Mutations in a nanobody designed against a Pseudoalteromonas PoNi protein

The target is a PoNi C-terminal domain-containing protein from Pseudoalteromonas, and the sequence used may represent a single domain. The site combines small and hydrophobic residues on helices with mostly charged or polar residues on adjoining loops. Every structure here is a prediction, and every binding outcome is inferred from those predictions without any measurement.

Target sequence: MDGQIDAVGSPNINRYIYTLWWLALLQACDVAPAHIQEVLDVIGERGKDTLLDNVAIALGDNDRPISPTLYYPEIYQNLSLTFTVPNEQKPDLLNQFAQNWYSKLENLADWHDNHNCECEFEYTDYYIGYWCFELALTANVLKIHKESLEDSVYIPIDLIR

Starting nanobody sequence: DVQLVESGGGLVNPGGSLRLSCAASGRTVSDYFMGWFRQAPGKEREFVVAIIANGRTPDAVSLEGRFTISRDNAKNTVYLQINSLRPEDTAVYYCASQRGAAAYYLDDDEWYDYWGQGTLVTVSS

Folding the sequences together gives this model.
Amino acid sequence: MDGQIDAVGSPNINRYIYTLWWLALLQACDVAPAHIQEVLDVIGERGKDTLLDNVAIALGDNDRPISPTLYYPEIYQNLSLTFTVPNEQKPDLLNQFAQNWYSKLENLADWHDNHNCECEFEYTDYYIGYWCFELALTANVLKIHKESLEDSVYIPIDLIR
Amino acid sequence: DVQLVESGGGLVNPGGSLRLSCAASGRTVSDYFMGWFRQAPGKEREFVVAIIANGRTPDAVSLEGRFTISRDNAKNTVYLQINSLRPEDTAVYYCASQRGAAAYYLDDDEWYDYWGQGTLVTVSS
Repeated sequence: MDGQIDAVGSPNINRYIYTLWWLALLQACDVAPAHIQEVLDVIGERGKDTLLDNVAIALGDNDRPISPTLYYPEIYQNLSLTFTVPNEQKPDLLNQFAQNWYSKLENLADWHDNHNCECEFEYTDYYIGYWCFELALTANVLKIHKESLEDSVYIPIDLIR
Repeated sequence: DVQLVESGGGLVNPGGSLRLSCAASGRTVSDYFMGWFRQAPGKEREFVVAIIANGRTPDAVSLEGRFTISRDNAKNTVYLQINSLRPEDTAVYYCASQRGAAAYYLDDDEWYDYWGQGTLVTVSS
């Protein structure tokens, strides 16, 4: 699934998704903030992507600039907007993101397309590709209560406090 | 086992200063988000100030510059410096630590998992 850099300066979509998932799982497992900062230093990309920059600041990278550029707005615009809209609007954006998550990936990432191959890879895609770990991360770092989110198979509600 | 032990409380005159200490064991104070809370008689516990983990984190300042949090990594200790004390600062002061990384929860006591027993500060009137 290792593709070329999409567009000038953009990372591969799969690396982008795995980066967000890495941070989401570190947060969900209560990894020490100092270690999360070490991971952010390895990831780099400071000031390059709106969503990553906002997430990193919420995880304690408080000197980080926020890029006006979002690498994959067709997929992540609603998730990224949750950081800037008034609090009462945040749950609706997360619910909209969850509703459209899997279908929006269909056209951009080999990740989504792998469930159509003749192999048994679709089992792995079902467990990994259908859960929006980055939604749980966003909800937690923005204090969005899980009771305001819809029931959805794509929302890993047990990861939201 | 994470333990936080506050000390340094006592009776002080208005306008005075006091430094509270929070000695930690079972975790390294520079690796985690640390906060100070206080609870005055008959009131809900309230946030005072916090310091995030990012290596040599700069001191944080709160409440018109009167409250400063700092830490001494060699002693694994967090401090609250309270200046220009007023009678309304009379409270039990608590040191607390978050289990994980939630920088937007620094002022929310529900996301602090480890608490000291508190140290009483009384400002005479």

Residues are numbered sequentially along each chain, not by an antibody scheme. In the starting complex, the binder's first recognition loop, CDR1, lies against target Ala32, Pro33 and Ala34, and CDR2 meets target Asn62. CDR3 spans target Asp30, Pro33, Ala58, Leu59, Leu142, Lys143 and Arg161. Each variant is built from and compared with the template, the best design up to that point.

The first variant is p.Arg99Asn + p.Trp111Tyr, both in CDR3. Binder Arg99 forms a salt bridge with target Asp30 but lies near the like charge of target Arg161, against which binder Trp111 rests. By the model, this variant is far less likely to bind. It has no reliable placement on the target, so neither mutation can be singled out.

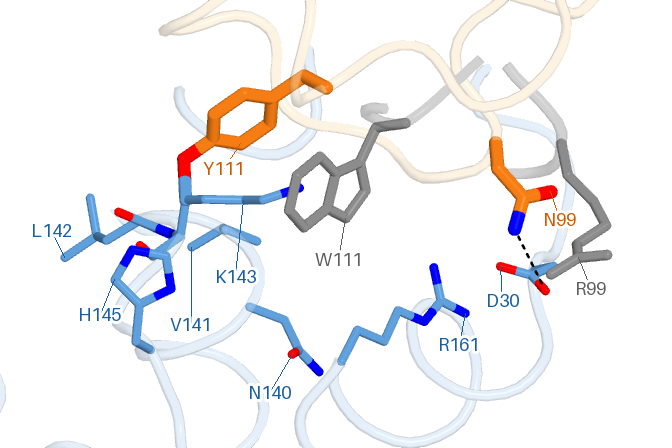
Close-up of p.Arg99Asn + p.Trp111Tyr, with old side chains gray, new ones orange and target residues, including Asp30 and Arg161, blue. These views use one predicted model apiece and draw its polar contacts as dashes; a bond that most other predictions lack is treated as absent in the text.

In CDR1, p.Asp31Tyr + p.Phe33His alters two nearby contacts. Binder Asp31 sits against target Ala34, their backbones sharing a hydrogen bond, and binder Phe33 covers target Pro33. Predicted binding becomes much less likely. No clear arrangement emerges, leaving open whether the bulkier tyrosine, the more polar histidine or their combination is responsible.

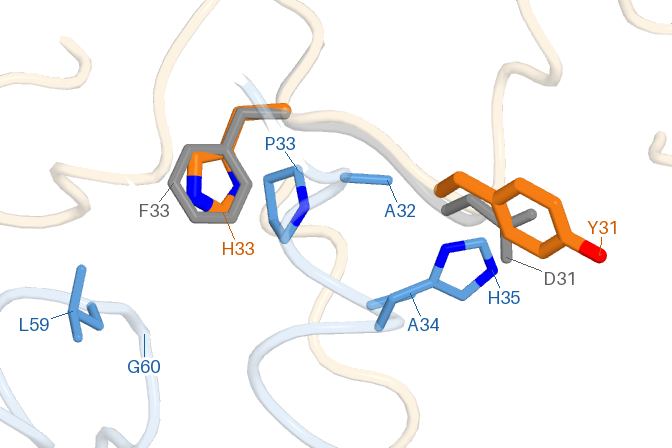
Mutations p.Asp31Tyr + p.Phe33His beside target Pro33 and Ala34.

The CDR3 mutation p.Asp108Pro removes a carboxylate that forms a salt bridge with target Lys143. The model finds this variant far less likely to bind. The nanobody docks differently, with its Pro108 against target Thr84 and Val85. Loss of the charge pair, proline's restriction of the backbone, or both may disfavor the original fit.

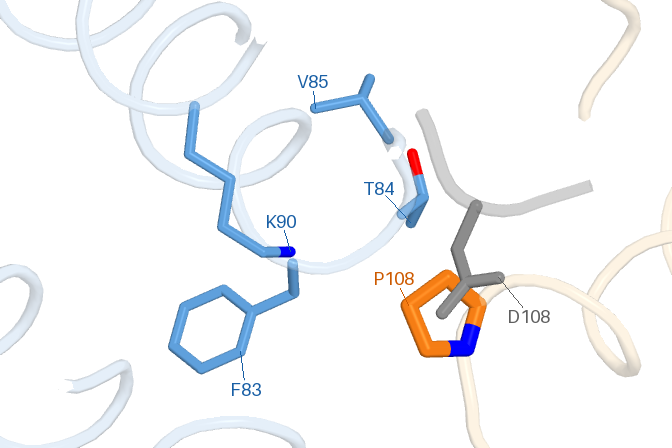
Mutation p.Asp108Pro with target Phe83, Thr84, Val85 and Lys90.

With p.Tyr32Ile, a branched aliphatic side chain replaces the CDR1 ring that lies over target Ala32 and Pro33. Binding is much less likely in the prediction, and the complex is poorly defined. Isoleucine probably cannot reproduce the broad, flat face that tyrosine offers this patch.

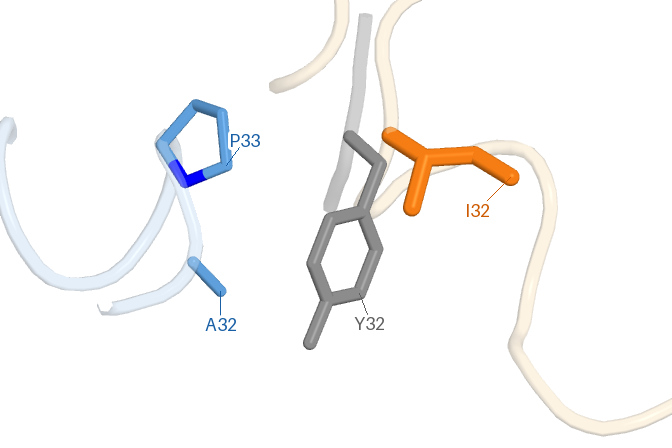
Mutation p.Tyr32Ile next to target Ala32 and Pro33.

Near the start of CDR3, p.Gln98Pro changes a residue that has no consistent contact with the target. This variant is more likely to bind, by the model, and becomes the template. Proline makes no consistent contact either, so direct interactions do not explain the gain. It may restrain the base of the loop in a useful shape.

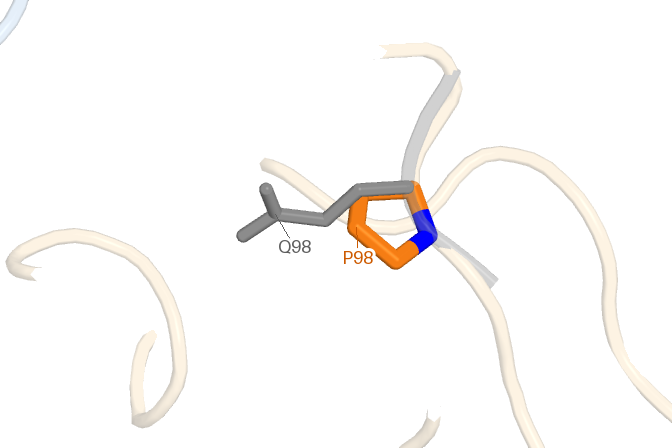
Mutation p.Gln98Pro, with no target residue near enough to be drawn.

The variant p.Tyr32Ser + p.Tyr105Trp shrinks the CDR1 tyrosine on target Ala32 and Pro33 and enlarges the CDR3 tyrosine on target Lys143. The model rates it far less likely to bind and cannot place it with confidence. Serine may leave the first patch uncovered, or tryptophan may crowd the second.

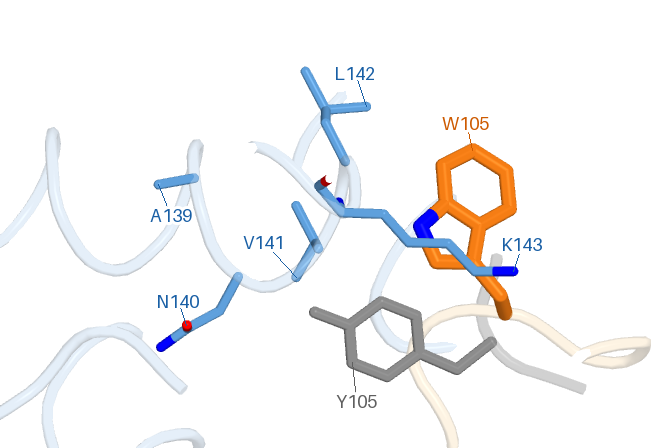
Mutation p.Tyr105Trp with the target stretch from Ala139 to Lys143.

In p.Tyr32Trp + p.Trp111Gln, the tyrosine over target Ala32 and Pro33 grows, while binder Trp111, which lacks a stable contact in this template, becomes polar. The pair leaves the nanobody much less likely to bind, according to the model. Binder Trp32 keeps both neighbors and binder Gln111 reaches target Lys143. Elsewhere, binder Asp113 loses a salt bridge to target Arg161, and binder Arg56 is no longer near target Arg46. The lost bridge may contribute, but cannot be traced to either mutation.

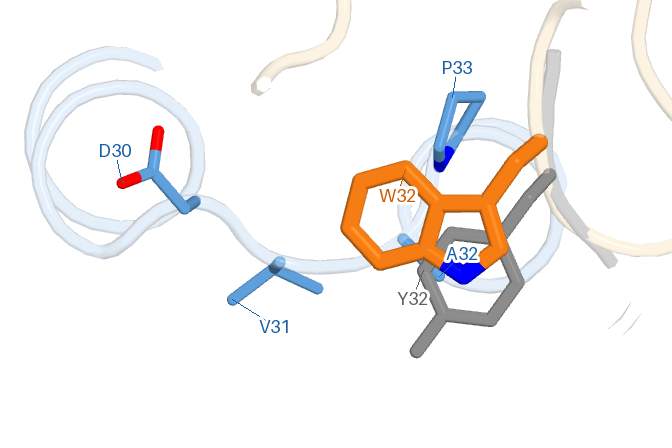
Mutation p.Tyr32Trp alongside target Asp30, Val31, Ala32 and Pro33.

In CDR2, p.Arg56Glu reverses the charge of a residue that pairs with target Asp61 and sits near target Arg46. Modelled binding is far less likely, with no dependable docking. Glutamate might suit the nearby arginine, but repulsion from target Asp61 and Asp63 plausibly outweighs that.

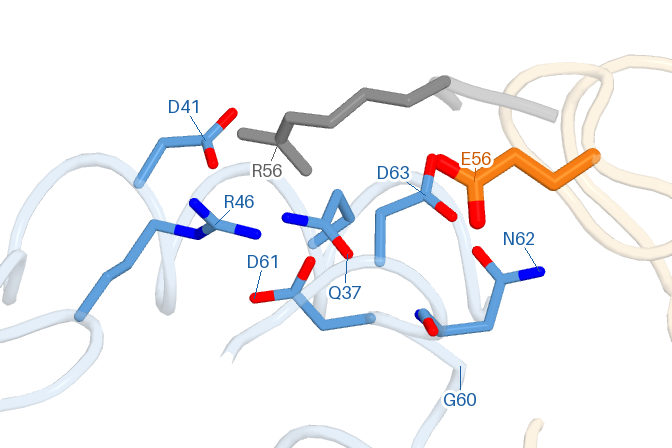
Mutation p.Arg56Glu among target Arg46, Asp61, Asn62 and Asp63.

Two arginines change in p.Arg56Leu + p.Arg99Lys, the first salt-bridged to target Asp61 and the second to target Asp30. By the model, the result is much less likely to bind. Its contacts are uncertain. Leucine could be a poor match for the polar target loop, and lysine keeps the charge with a different geometry, but their effects cannot be separated.

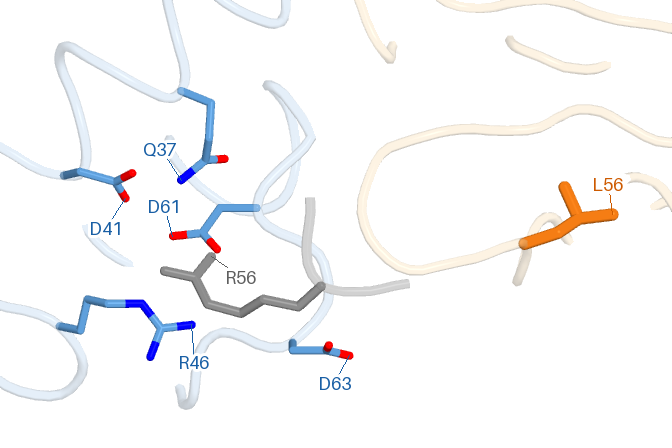
Mutation p.Arg56Leu near target Arg46, Asp61 and Asp63.

The mutation p.Ala101His puts a ring in place of the CDR3 methyl group that touches target Leu59. This makes binding far less likely in the model, which finds no settled orientation. The space beside the leucine is probably too tight or too nonpolar for histidine.

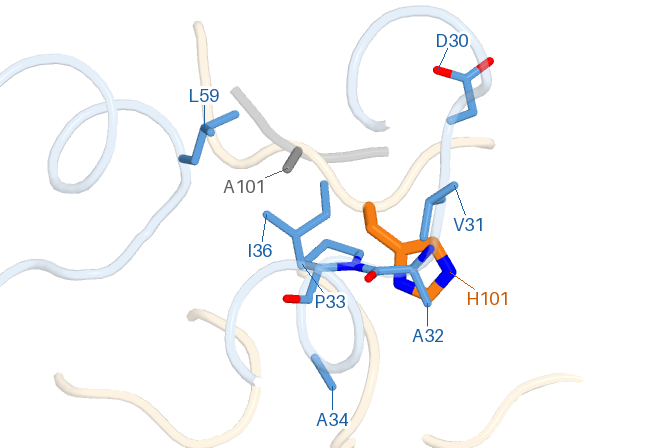
Mutation p.Ala101His with target Pro33, Ile36 and Leu59.

Next comes p.Ser30Asn + p.Tyr105Ser. Binder Ser30 in CDR1 only grazes target Ala34, whereas binder Tyr105 leans on target Lys143. The variant is predicted to be much less likely to bind and has no well-defined interface. Removing the ring is the larger chemical change, although this pair alone cannot establish the cause.

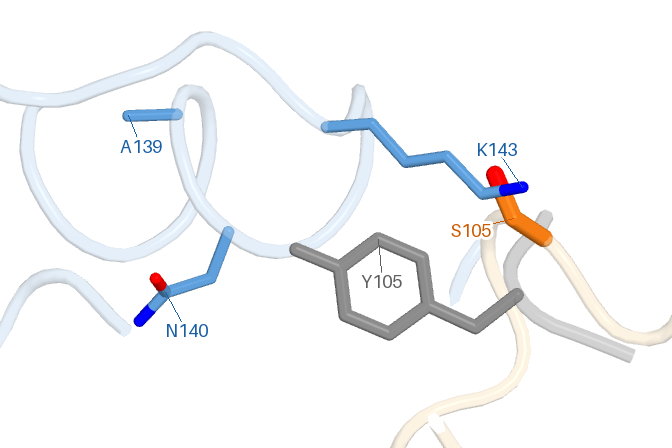
Mutation p.Tyr105Ser beside target Ala139, Asn140 and Lys143.

On its own, p.Tyr105Ser removes the same ring from target Lys143 while retaining binder Ser30. The model again judges binding far less likely and gives no reliable complex. This mutation is therefore sufficient for a large loss, probably because serine is too short to cover the lysine's hydrocarbon stem.

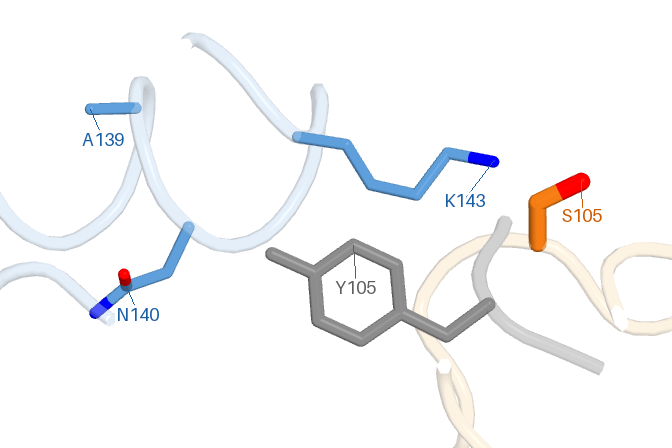
The single mutation p.Tyr105Ser with target Ala139, Asn140 and Lys143.

The variant p.Phe33Gly + p.Asp108Glu strips away the ring on target Pro33 and lengthens an acidic side chain that, in this template, only brushes target Lys143. It is much less likely to bind, by the model, and its position is unresolved. Glycine may leave a gap and loosen CDR1, though glutamate may also contribute.

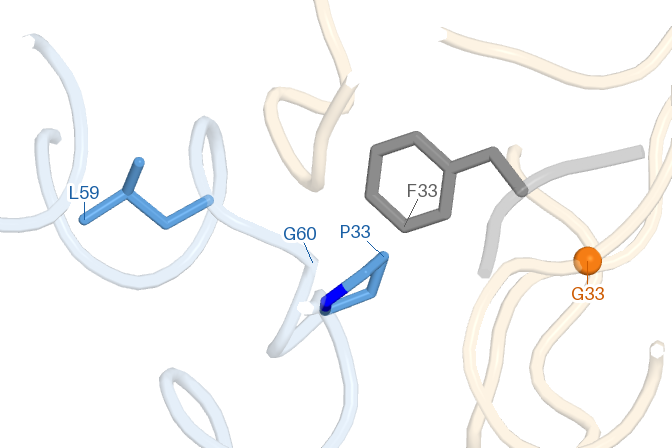
Mutation p.Phe33Gly near target Pro33, Leu59 and Gly60.

With p.Arg56His, a shorter, mostly neutral residue replaces the arginine that bridges to target Asp61 near target Arg46. The model finds it about as likely to bind as the template, which is retained. Histidine makes only glancing contact with target Asn62 and Asp63. The salt bridge thus appears dispensable, perhaps because repulsion from target Arg46 disappears with it.

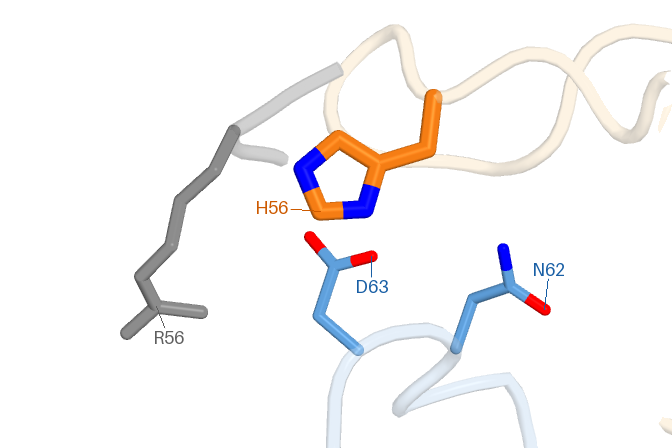
Mutation p.Arg56His next to target Asn62 and Asp63.

In CDR3, p.Arg99Asn + p.Ala103Ile changes the arginine between target Asp30 and Arg161, along with an alanine that touches target Ala58 and hydrogen-bonds to it backbone to backbone. Binding is more likely in the prediction, and both mutations enter the template. Binder Asn99 still touches target Asp30, with neither the salt bridge nor the charge repulsion. Binder Ile103 preserves the alanine's contacts and extends to target Asn62. Binder Asp108 also settles against target Lys143, while binder Asp113 loses its bridge to target Arg161. Fuller packing and reduced repulsion may both help, but neither is isolated. Since Asn99 is tolerated here, the first variant's loss may reflect p.Trp111Tyr or the different background.

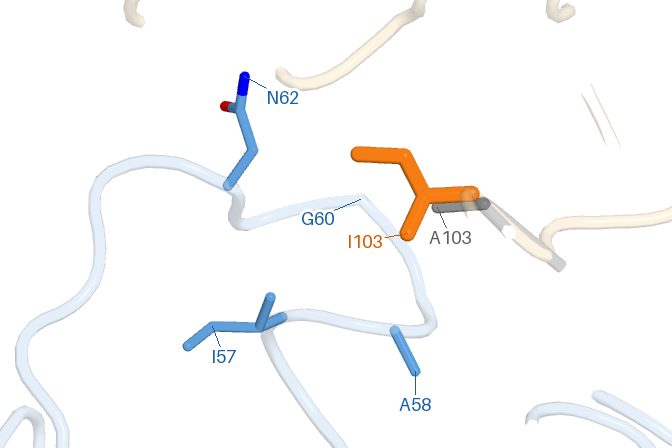
Mutation p.Ala103Ile with target Ile57, Ala58, Gly60 and Asn62.

Two carboxylates are removed by p.Asp59Ser + p.Asp108Ile. Binder Asp59 in CDR2 has no persistent target contact, while binder Asp108 forms a salt bridge with target Lys143. The model considers this variant far less likely to bind and leaves its docking uncertain. Every replacement of Asp108 tried accompanies a large loss, suggesting a preference for aspartate, although only proline is tested alone.

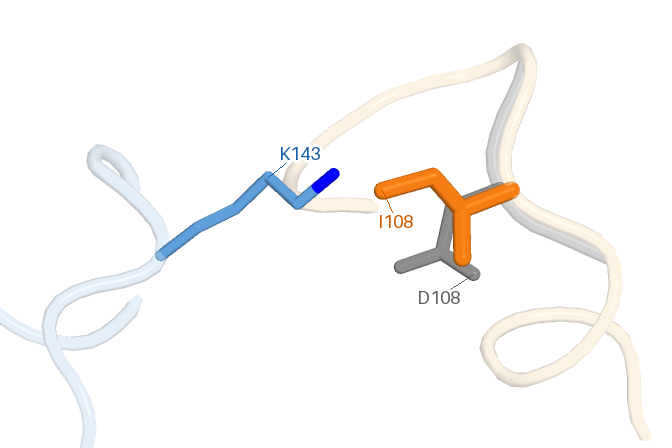
Mutation p.Asp108Ile beside target Lys143.

The mutation p.Tyr105Ile replaces a tyrosine that now both rests on target Lys143 and hydrogen-bonds to the backbone of target Asn140. Predicted binding is much less likely, and no trustworthy arrangement results. Together with the serine result, this suggests that the position needs tyrosine's reach, flat ring or hydroxyl, and that hydrophobic bulk is not enough.

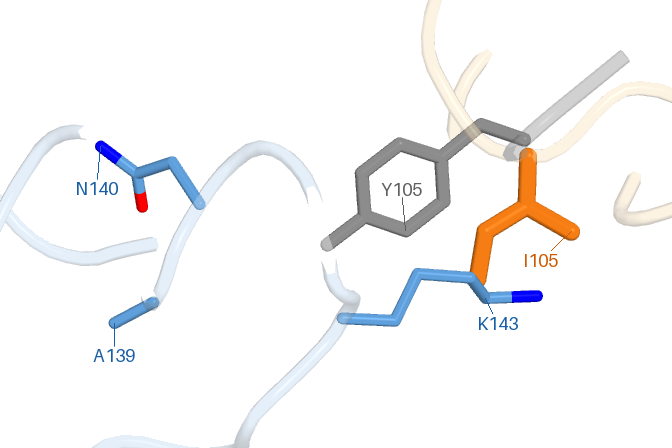
Mutation p.Tyr105Ile near target Ala139, Asn140 and Lys143.

In CDR1, p.Phe33His exchanges the phenyl ring on target Pro33 for a smaller, more polar ring. By the model, this variant is more likely to bind, and it becomes the template. Histidine keeps the proline contact. Binder Ala102 and Trp111 gain contacts with target Val141 and Arg161, respectively, while binder Asn54, Ala101 and Asp108 cease to rest on target Gln37, Leu59 and Lys143. The gain may therefore come from a resettling of the wider interface. The result also points to p.Asp31Tyr as the liability in the earlier pair, though the templates differ.

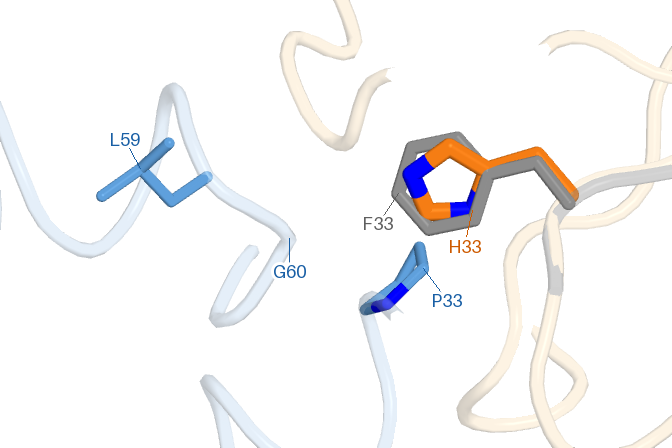
Mutation p.Phe33His with target Pro33, Leu59 and Gly60.

The best design overall carries p.Phe33His + p.Gln98Pro + p.Arg99Asn + p.Ala103Ile. The model rates it far more likely to bind than the starting nanobody and predicts its interface with confidence.

Final sequence: DVQLVESGGGLVNPGGSLRLSCAASGRTVSDYHMGWFRQAPGKEREFVVAIIANGRTPDAVSLEGRFTISRDNAKNTVYLQINSLRPEDTAVYYCASPNGAAIYYLDDDEWYDYWGQGTLVTVSS

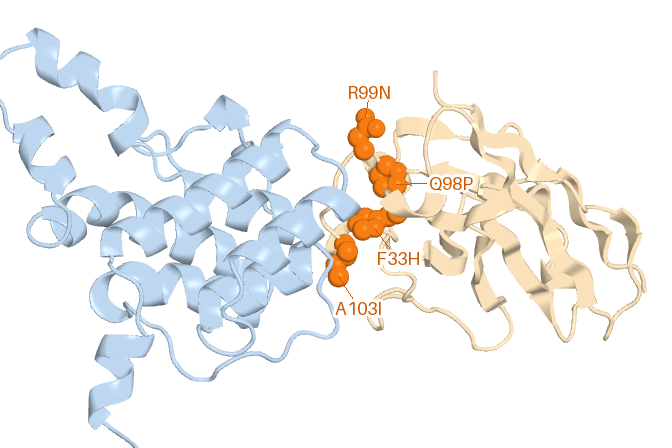
The whole final complex, with the target pale blue, the binder pale orange and side chains that differ from the start as orange spheres.

The predictions favor a binder that covers target Ala32 and Pro33 with rings, tyrosine at binder position 32 and histidine at 33, and keeps a small alanine at 101 beside them. Backbone hydrogen bonds join binder Asp31 to target Ala34 and binder Ile103 to target Ala58. Isoleucine at 103 is favored in combination with a neutral asparagine at 99, and proline at 98 helps without a stable contact of its own.

The rest of CDR3 supplies a largely aromatic surface. Binder Tyr104 lies on target Ala58 and Leu142, while binder Tyr105 hydrogen-bonds to the backbone of target Asn140 and touches target Val141, Lys143 and Arg161. Binder Glu110 and Trp111 also engage that arginine. In CDR2, binder Ile52 meets target Asn62, and position 56 accepts histidine or arginine, the latter pairing with target Asp63 in the final complex.

The predictions disfavor glutamate at binder position 56, histidine at 101, isoleucine at 32, and serine or isoleucine at 105. They also favor keeping binder Asp108, even though its contact with the target varies between templates.